# Antibody variants against lactoylglutathione lyase

The target is lactoylglutathione lyase from Pseudomonadota.

Target sequence: MNTEITSSNTPHAILYTMVRVKDLDRSLRFYCDALGMQEMRRETFADAKFTLVFVGYANSSALIELTYNWGDNSYSHGTGYGHIALEVQNIQQVCNHLSEFGIKIVRAPGPMKMAPDETAEREIIAFIEDPDGYKIELIQAP

Starting antibody Fv, numbered sequentially along each chain: VH: QVQLVQSGAEVKKPGSSVKVSCKASGGSFSLNPIHWVRQAPGQGLEWIGRIMPLFDTLNYNQKFKGRATITADKSTSTAYMELSSLRSEDTAVYYCARVVPLRGKARYYWGQGTLVTVSS VL: QIQLTQSPSSLSASVGDRVTITCSASSSITNVYWYQQKPGKAPKAWIYYTNNLESGVPSRFSGSGSGTDYTLTISSLQPEDFATYYCQQIENNDLTFGGGTKVEIK

A model of the two together, with the target as the first chain:
Amino acid sequence: MNTEITSSNTPHAILYTMVRVKDLDRSLRFYCDALGMQEMRRETFADAKFTLVFVGYANSSALIELTYNWGDNSYSHGTGYGHIALEVQNIQQVCNHLSEFGIKIVRAPGPMKMAPDETAEREIIAFIEDPDGYKIELIQAP
Amino acid sequence: QVQLVQSGAEVKKPGSSVKVSCKASGGSFSLNPIHWVRQAPGQGLEWIGRIMPLFDTLNYNQKFKGRATITADKSTSTAYMELSSLRSEDTAVYYCARVVPLRGKARYYWGQGTLVTVSS
Amino acid sequence: QIQLTQSPSSLSASVGDRVTITCSASSSITNVYWYQQKPGKAPKAWIYYTNNLESGVPSRFSGSGSGTDYTLTISSLQPEDFATYYCQQIENNDLTFGGGTKVEIK
């Protein structure tokens, strides 16, 4: 009898990506009020003096963990951090909406400058920046 | 009810600077952007720039980059616009406007305007 | 920077007239906003997202358009409608206004 190794021997999901934030309410204004995410879970660790908030979209299991260490903290991202990507239906309308919240549009909506080959369609993308300087890619749905 | 009250009229000489204030009441100051717009006598509206106090973000009309400085003081709920190297064509009424973004709507609340006259 | 050109720059009309104001963008945009301004007053928000009336704006006003060409229409001009109308766009954090259209009594 052979043991199947495909589903039980490996992880099966990415649960969340974590970022550290300086001001939790400021981040929630950005992710929830502006980007339309919901607060899915909140965990306060009073003895250790930090709060975790998990945000995401209602019909998706992918989450962002916002880690707030209490007090006045500063963080650097180094040179190796990339970005989180979000799918949008109408990227120009989304970017105009985000501009009304005063969100920094780092790269205006438009086709990527590069394609994987000469015949490939170019994704329509934009970049925004969250209040802690984390870049977020917006990608228009096909 | 959101209200925006601006500082009083000013007369300035060419080459000087002016700093106009805009005090907000009746709402959370830092949660919404403040815009600056001017209108020269008999002319149209011209956007100068915007600040979002909560995110500390700034955007300027390219025409004014280098001469305009927009700031905000959260403790006094006051936004400021400073224009340097004044010329006679900078004579205008300067307005602040607060944007309250809502689903399907953006509400714009305007200050009363501040006349800045630049003459020698 | 996207330029907005309004036409006409001014017009004279009588009460009851149908008035059409155009706003042309130098490149494609998603929406326009319209403002009404009376002499000595700050502008008032009038139409947002091309065709949505602000609260309190009479139903004789309408907006339409897409791409580079947008219009504001008053179906039956009333005495309180004599004002200057401005279009505005905010594509990519680049906010610009049209030059205005002054609507005067004939």

Every structure and outcome here comes from computer prediction, with nothing measured in a laboratory.

## 1. Heavy-chain L102T

What happens when threonine replaces leucine in CDR-H3?

Result: Predicted binding is improved, and this variant becomes the baseline. The starting antibody cannot be placed reliably on the target, whereas this one can, with heavy-chain T102 grazing target H97. A smaller, polar side chain may fit better beside that helix, though so slight a contact hardly explains the gain.

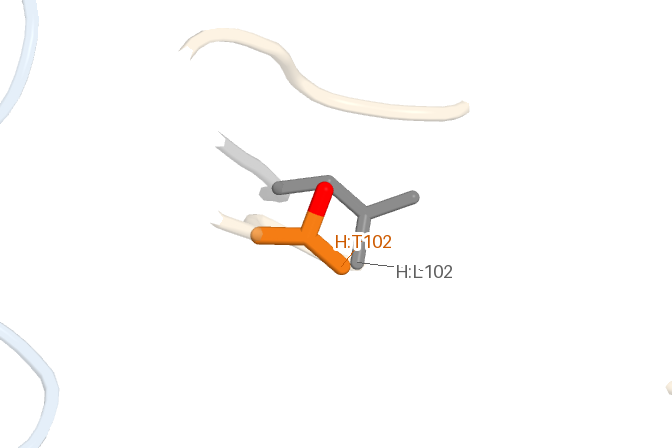
Heavy-chain L102T, with the old side chain gray and the new one orange; target residues, blue in close-ups, are too distant to appear here. Here and below, any dashes link polar atoms that lie close in one sampled model; the text counts only contacts that most of the models share.

## 2. Heavy-chain V99H

How does histidine compare with valine near the start of CDR-H3?

Result: The predicted effect is negative, so valine stays. Heavy-chain V99 only brushes target E100, yet with histidine the antibody's placement becomes uncertain. The larger ring may disturb the loop's shape.

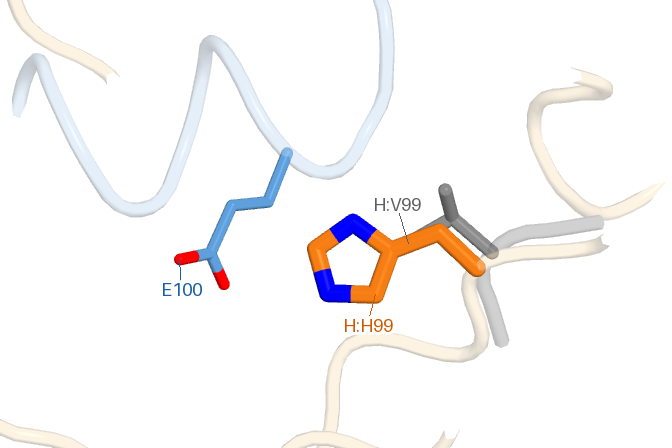
Heavy-chain V99H beside target E100.

## 3. Heavy-chain P33L and P101S

What follows from exchanging prolines in CDR-H1 and CDR-H3 for leucine and serine?

Result: There is a large predicted loss, and both prolines are kept. Heavy-chain P33 rests against target F101, and heavy-chain P101 against target E100 and F101, at the end of a helix. The variant has no dependable binding position. The rigid rings probably shape the loops around this spot, but their separate roles are unresolved.

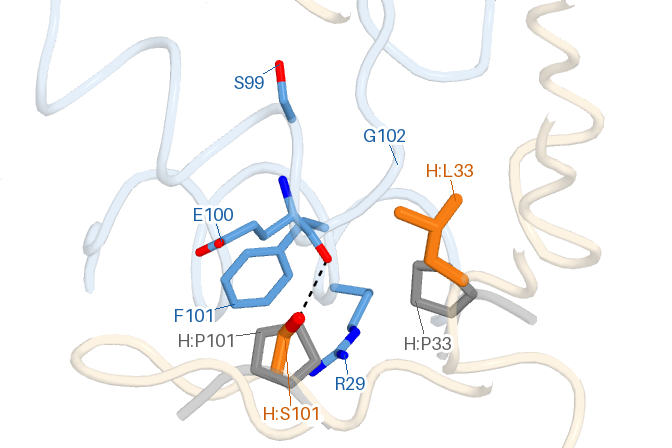
Heavy-chain P33L and P101S with target R29 and S99 through G102.

## 4. Heavy-chain L31V and F55N

What do a shorter side chain in CDR-H1 and a polar one in CDR-H2 do together?

Result: Predicted binding is sharply reduced, and the baseline stands. Heavy-chain L31 lies against target R29 and hydrogen-bonds to it through the backbone. Heavy-chain F55 nestles among target R26, R29, F30, I103 and P131. The variant cannot be placed with confidence. Removing the ring from that largely nonpolar patch is a plausible cause, although L31V may contribute.

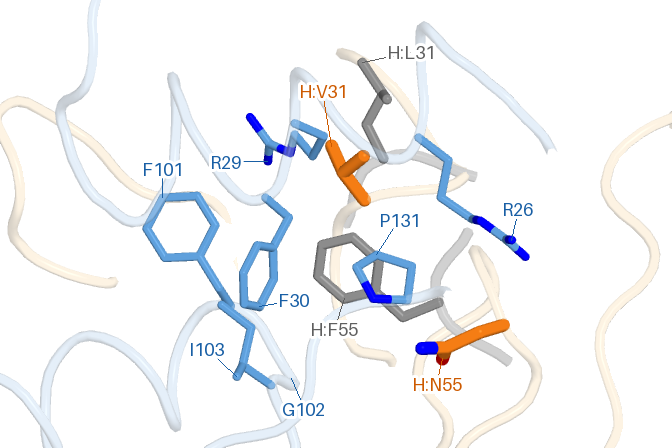
Heavy-chain L31V and F55N, overlaid on the baseline's pose, with target residues including R26, R29, F30, I103 and P131.

## 5. Light-chain Y49S

How does serine fare in place of a CDR-L2 tyrosine?

Result: The variant is less likely to bind, by the model, and is set aside. Light-chain Y49 lightly touches target H97 and E100, while serine makes no consistent contact. It is probably too short to reach the helix.

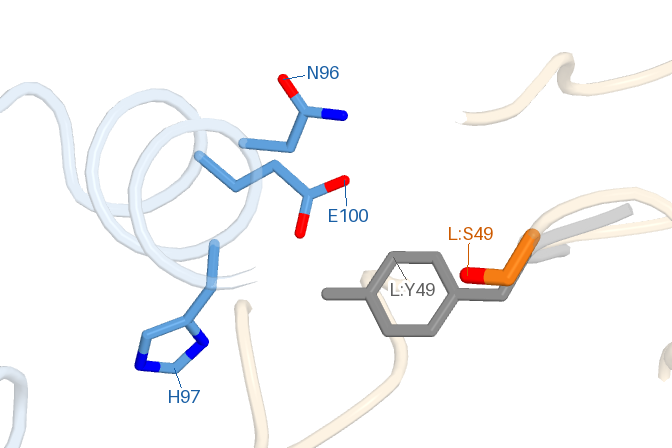
Light-chain Y49S near target N96, H97 and E100.

## 6. Heavy-chain L54W and P101Q

What comes of pairing tryptophan in CDR-H2 with glutamine in CDR-H3?

Result: The pair is predicted to be very damaging and is dropped. In the baseline, heavy-chain L54 sits against target R26 and R29, and heavy-chain P101 against target E100 and F101. Afterward, no reliable complex emerges. Tryptophan may crowd the helix, glutamine may loosen CDR-H3, or both.

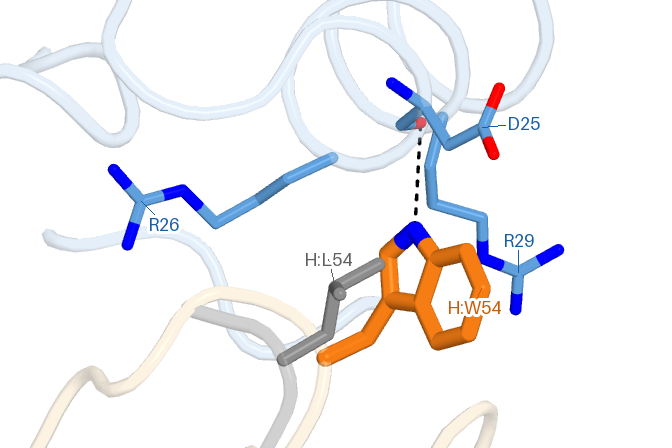
Heavy-chain L54W with target D25, R26 and R29.

## 7. Light-chain T30V

What if a methyl group replaces threonine's hydroxyl in CDR-L1?

Result: This brings a predicted gain and a new baseline. Light-chain T30 contacts target Q93 and N96, whereas valine leans on target Q92. Elsewhere, heavy-chain R50 gains a hydrogen bond to the backbone of target G102. The similarly sized, nonpolar side chain may let the antibody settle differently.

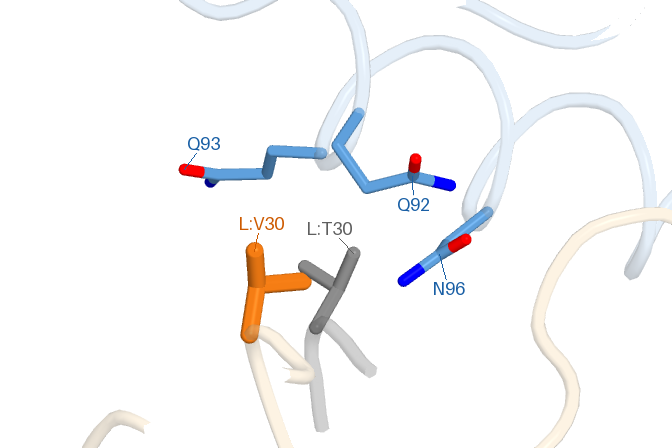
Light-chain T30V beside target Q92, Q93 and N96.

## 8. Heavy-chain L31D and K105Y

How does the antibody respond to aspartate in CDR-H1 and tyrosine in CDR-H3?

Result: The predicted effect is positive, and both mutations carry forward. Heavy-chain D31 keeps the backbone hydrogen bond to target R29 but gives up leucine's packing. Heavy-chain Y105 brushes target H97, where lysine had no lasting contact. Heavy-chain R103 gains hydrogen bonds to the target backbone at C32 and M37, while those from heavy-chain R50 to target G102 and light-chain Y49 to target E100 disappear. A negative charge may suit the target's nearby arginines, but neither mutation can be credited alone.

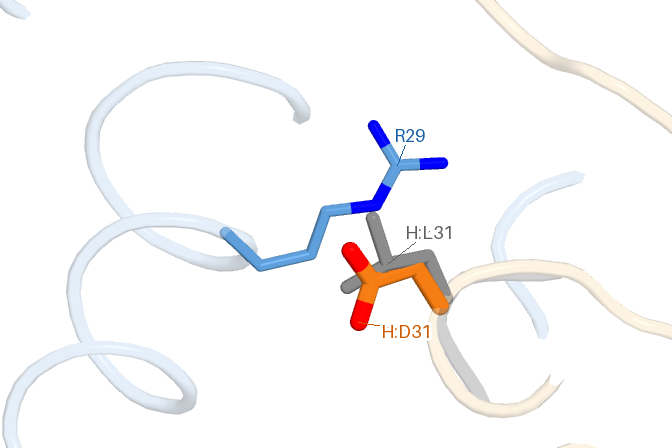
Heavy-chain L31D next to target R29.

## 9. Light-chain E91W and N92D

What changes with tryptophan and aspartate side by side in CDR-L3?

Result: Predicted binding is essentially unchanged, and the baseline is retained. Light-chain E91 contacts target Q92, and tryptophan also reaches target N96 and P109. Light-chain D92 trades asparagine's glancing contacts for a backbone hydrogen bond to target S99. The added contacts bring no evident net benefit.

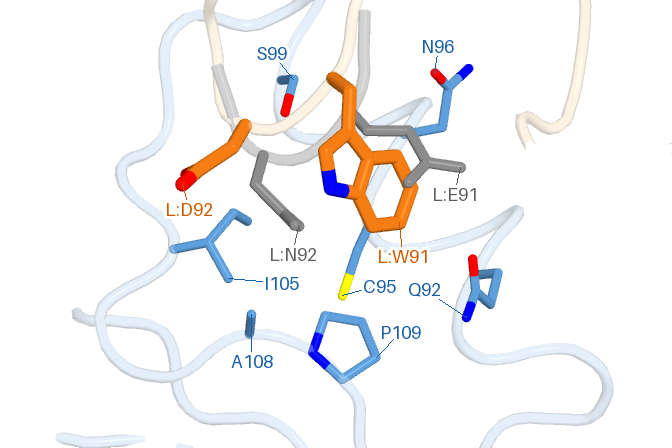
Light-chain E91W and N92D with target residues including Q92, N96, S99 and P109.

## 10. Heavy-chain F55Y

What does adding a hydroxyl to this CDR-H2 ring do?

Result: The predicted loss is large, so phenylalanine stays. Tyrosine still meets target R26, F30, I103 and P131, but no longer R29 or F101. Heavy-chain D31 and N32 lose their hydrogen bonds to target R29, although D31 gains a salt bridge to it. The hydroxyl may fit poorly in this snug, largely nonpolar site and unsettle its neighbors.

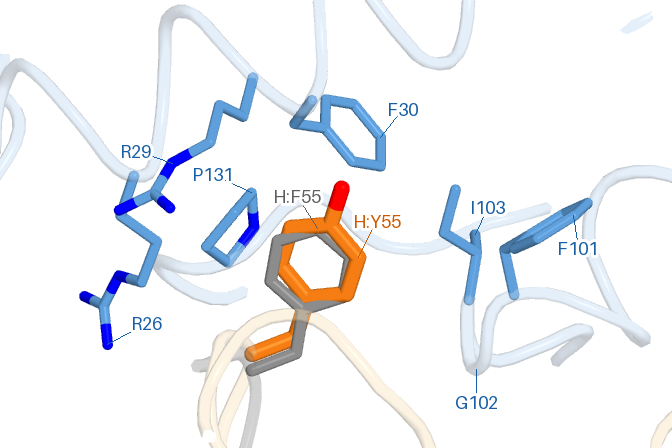
Heavy-chain F55Y among target R26, R29, F30, F101, G102, I103 and P131.

## 11. Light-chain Y49K

How does lysine compare with the CDR-L2 tyrosine?

Result: Predicted binding is reduced, and tyrosine remains. In this baseline, light-chain Y49 hydrogen-bonds to target H97. Lysine finds no stable partner on the target, and heavy-chain T102 also loses its backbone bond to that histidine. Together with the serine variant, this suggests that tyrosine's rigid ring matters beyond length or polarity alone.

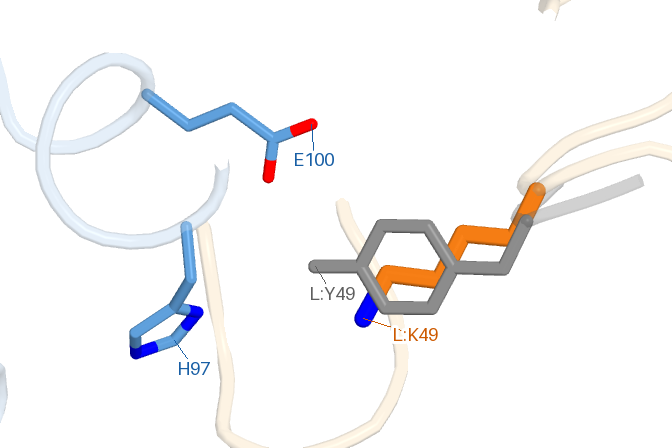
Light-chain Y49K near target H97 and E100.

## 12. Heavy-chain R103Y and G104S

What happens when tyrosine and serine replace arginine and glycine in CDR-H3?

Result: The pair is predicted to be advantageous and joins the baseline. Heavy-chain R103 touches target G36 and hydrogen-bonds to the target backbone at C32 and M37. Tyrosine instead forms a backbone-to-backbone bond with target D33, retaining the backbone bond to target H97. Heavy-chain S104, like glycine, only skims that histidine. Light-chain N92 gains a backbone bond to target S99. Either mutation could be helping the loop seat itself.

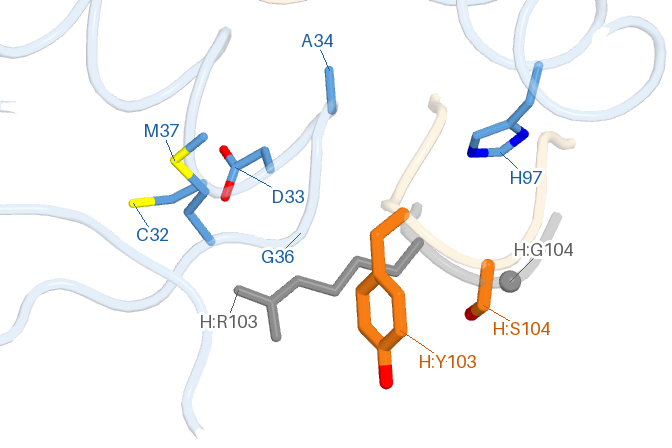
Heavy-chain R103Y and G104S with target C32, D33, A34, G36, M37 and H97.

## 13. Heavy-chain R50S and F55L

What is the effect of shrinking these two CDR-H2 side chains?

Result: By the model, the variant is far less likely to bind, and it is not kept. Serine loses the contact of heavy-chain R50 with target G102. Leucine retains target I103 and P131 but misses R26, R29 and F30. Backbone bonds from heavy-chain P101 to target R29 and heavy-chain Y103 to target D33 also vanish. Leucine may be too small to span the patch, though R50S could share the blame.

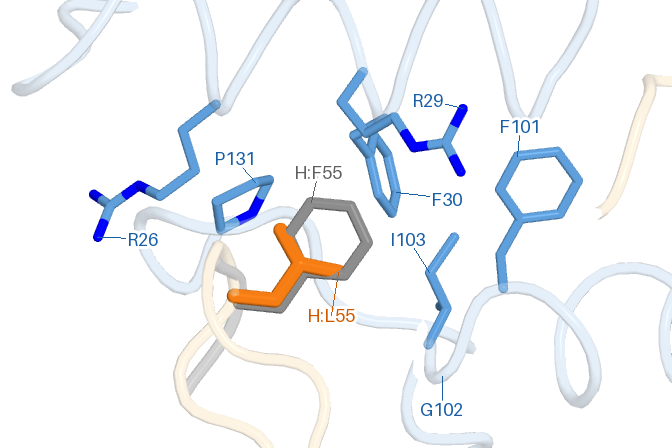
Heavy-chain F55L with target residues including R26, R29, F30, I103 and P131.

## 14. Heavy-chain R50T and T57S

How do threonine and serine perform at these CDR-H2 positions?

Result: A predicted loss leaves the baseline in place. Heavy-chain S57 preserves the hydrogen bond to the backbone of target G102, but heavy-chain T50 loses arginine's contact there. The CDR-H3 backbone bonds to target R29 and D33 disappear again, while heavy-chain D56 gains a salt bridge to target R26. Arginine's reach may matter, but it is never changed alone.

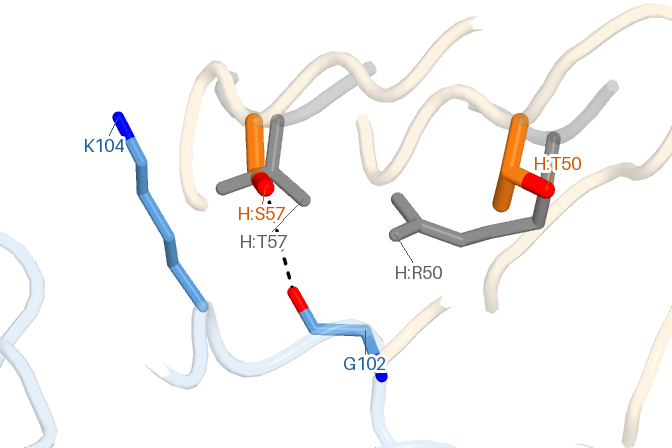
Heavy-chain R50T and T57S beside target G102 and K104.

## 15. Light-chain E91H

What does histidine do in place of the CDR-L3 glutamate?

Result: The mutation is predicted to be tolerated, with no clear gain, and is not adopted. Glutamate contacts target Q92 and N96, histidine only Q92. Light-chain I90 and N92 gain hydrogen bonds to target N96 and Q92, respectively, perhaps offsetting the loss of the CDR-H3 backbone bonds to target R29 and D33.

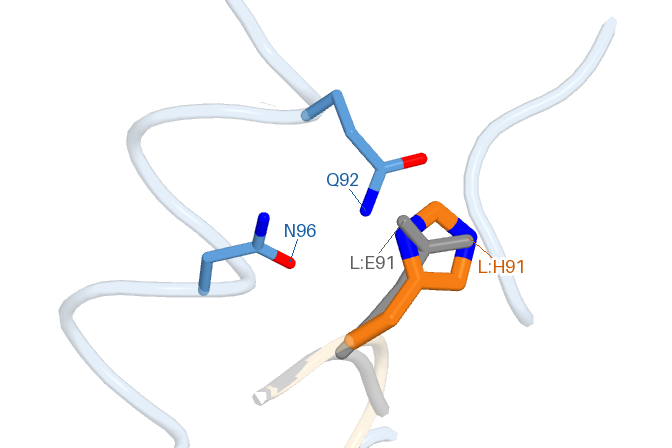
Light-chain E91H with target Q92 and N96.

## Which design ranks highest?

Variant 12 does, with a confidently modelled interface and predicted binding far better than the start. It carries heavy-chain L31D, L102T, R103Y, G104S and K105Y, plus light-chain T30V.

Final sequence: VH: QVQLVQSGAEVKKPGSSVKVSCKASGGSFSDNPIHWVRQAPGQGLEWIGRIMPLFDTLNYNQKFKGRATITADKSTSTAYMELSSLRSEDTAVYYCARVVPTYSYARYYWGQGTLVTVSS VL: QIQLTQSPSSLSASVGDRVTITCSASSSIVNVYWYQQKPGKAPKAWIYYTNNLESGVPSRFSGSGSGTDYTLTISSLQPEDFATYYCQQIENNDLTFGGGTKVEIK

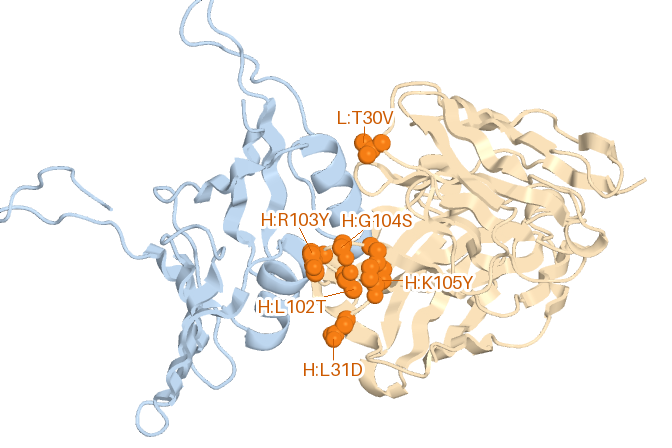
The final complex, with the target pale blue, the antibody pale orange and side chains that differ from the start as orange spheres.

## What does this target want from a binder?

The predictions favor phenylalanine at heavy-chain 55, bridging target helix residues R26, R29 and F30 and loop residues I103 and P131. They also favor keeping heavy-chain P33 and P101 against target F101, light-chain Y49 at target H97, and probably the long heavy-chain R50 beside target G102.

Hydrogen bonds surround this core, including those from heavy-chain D31 and N32 to target R29, from the CDR-H3 backbone to target R29, D33 and H97, and from heavy-chain Y108 and light-chain Y33 to target E100. Compact side chains are preferred at heavy-chain 102 (threonine) and light-chain 30 (valine), while light-chain 91 accepts varied chemistry.

The predictions argue against even an added hydroxyl at heavy-chain 55, histidine at heavy-chain 99, and serine or lysine at light-chain 49. Replacing the prolines or heavy-chain R50 also looks risky, although that evidence comes only from paired mutations.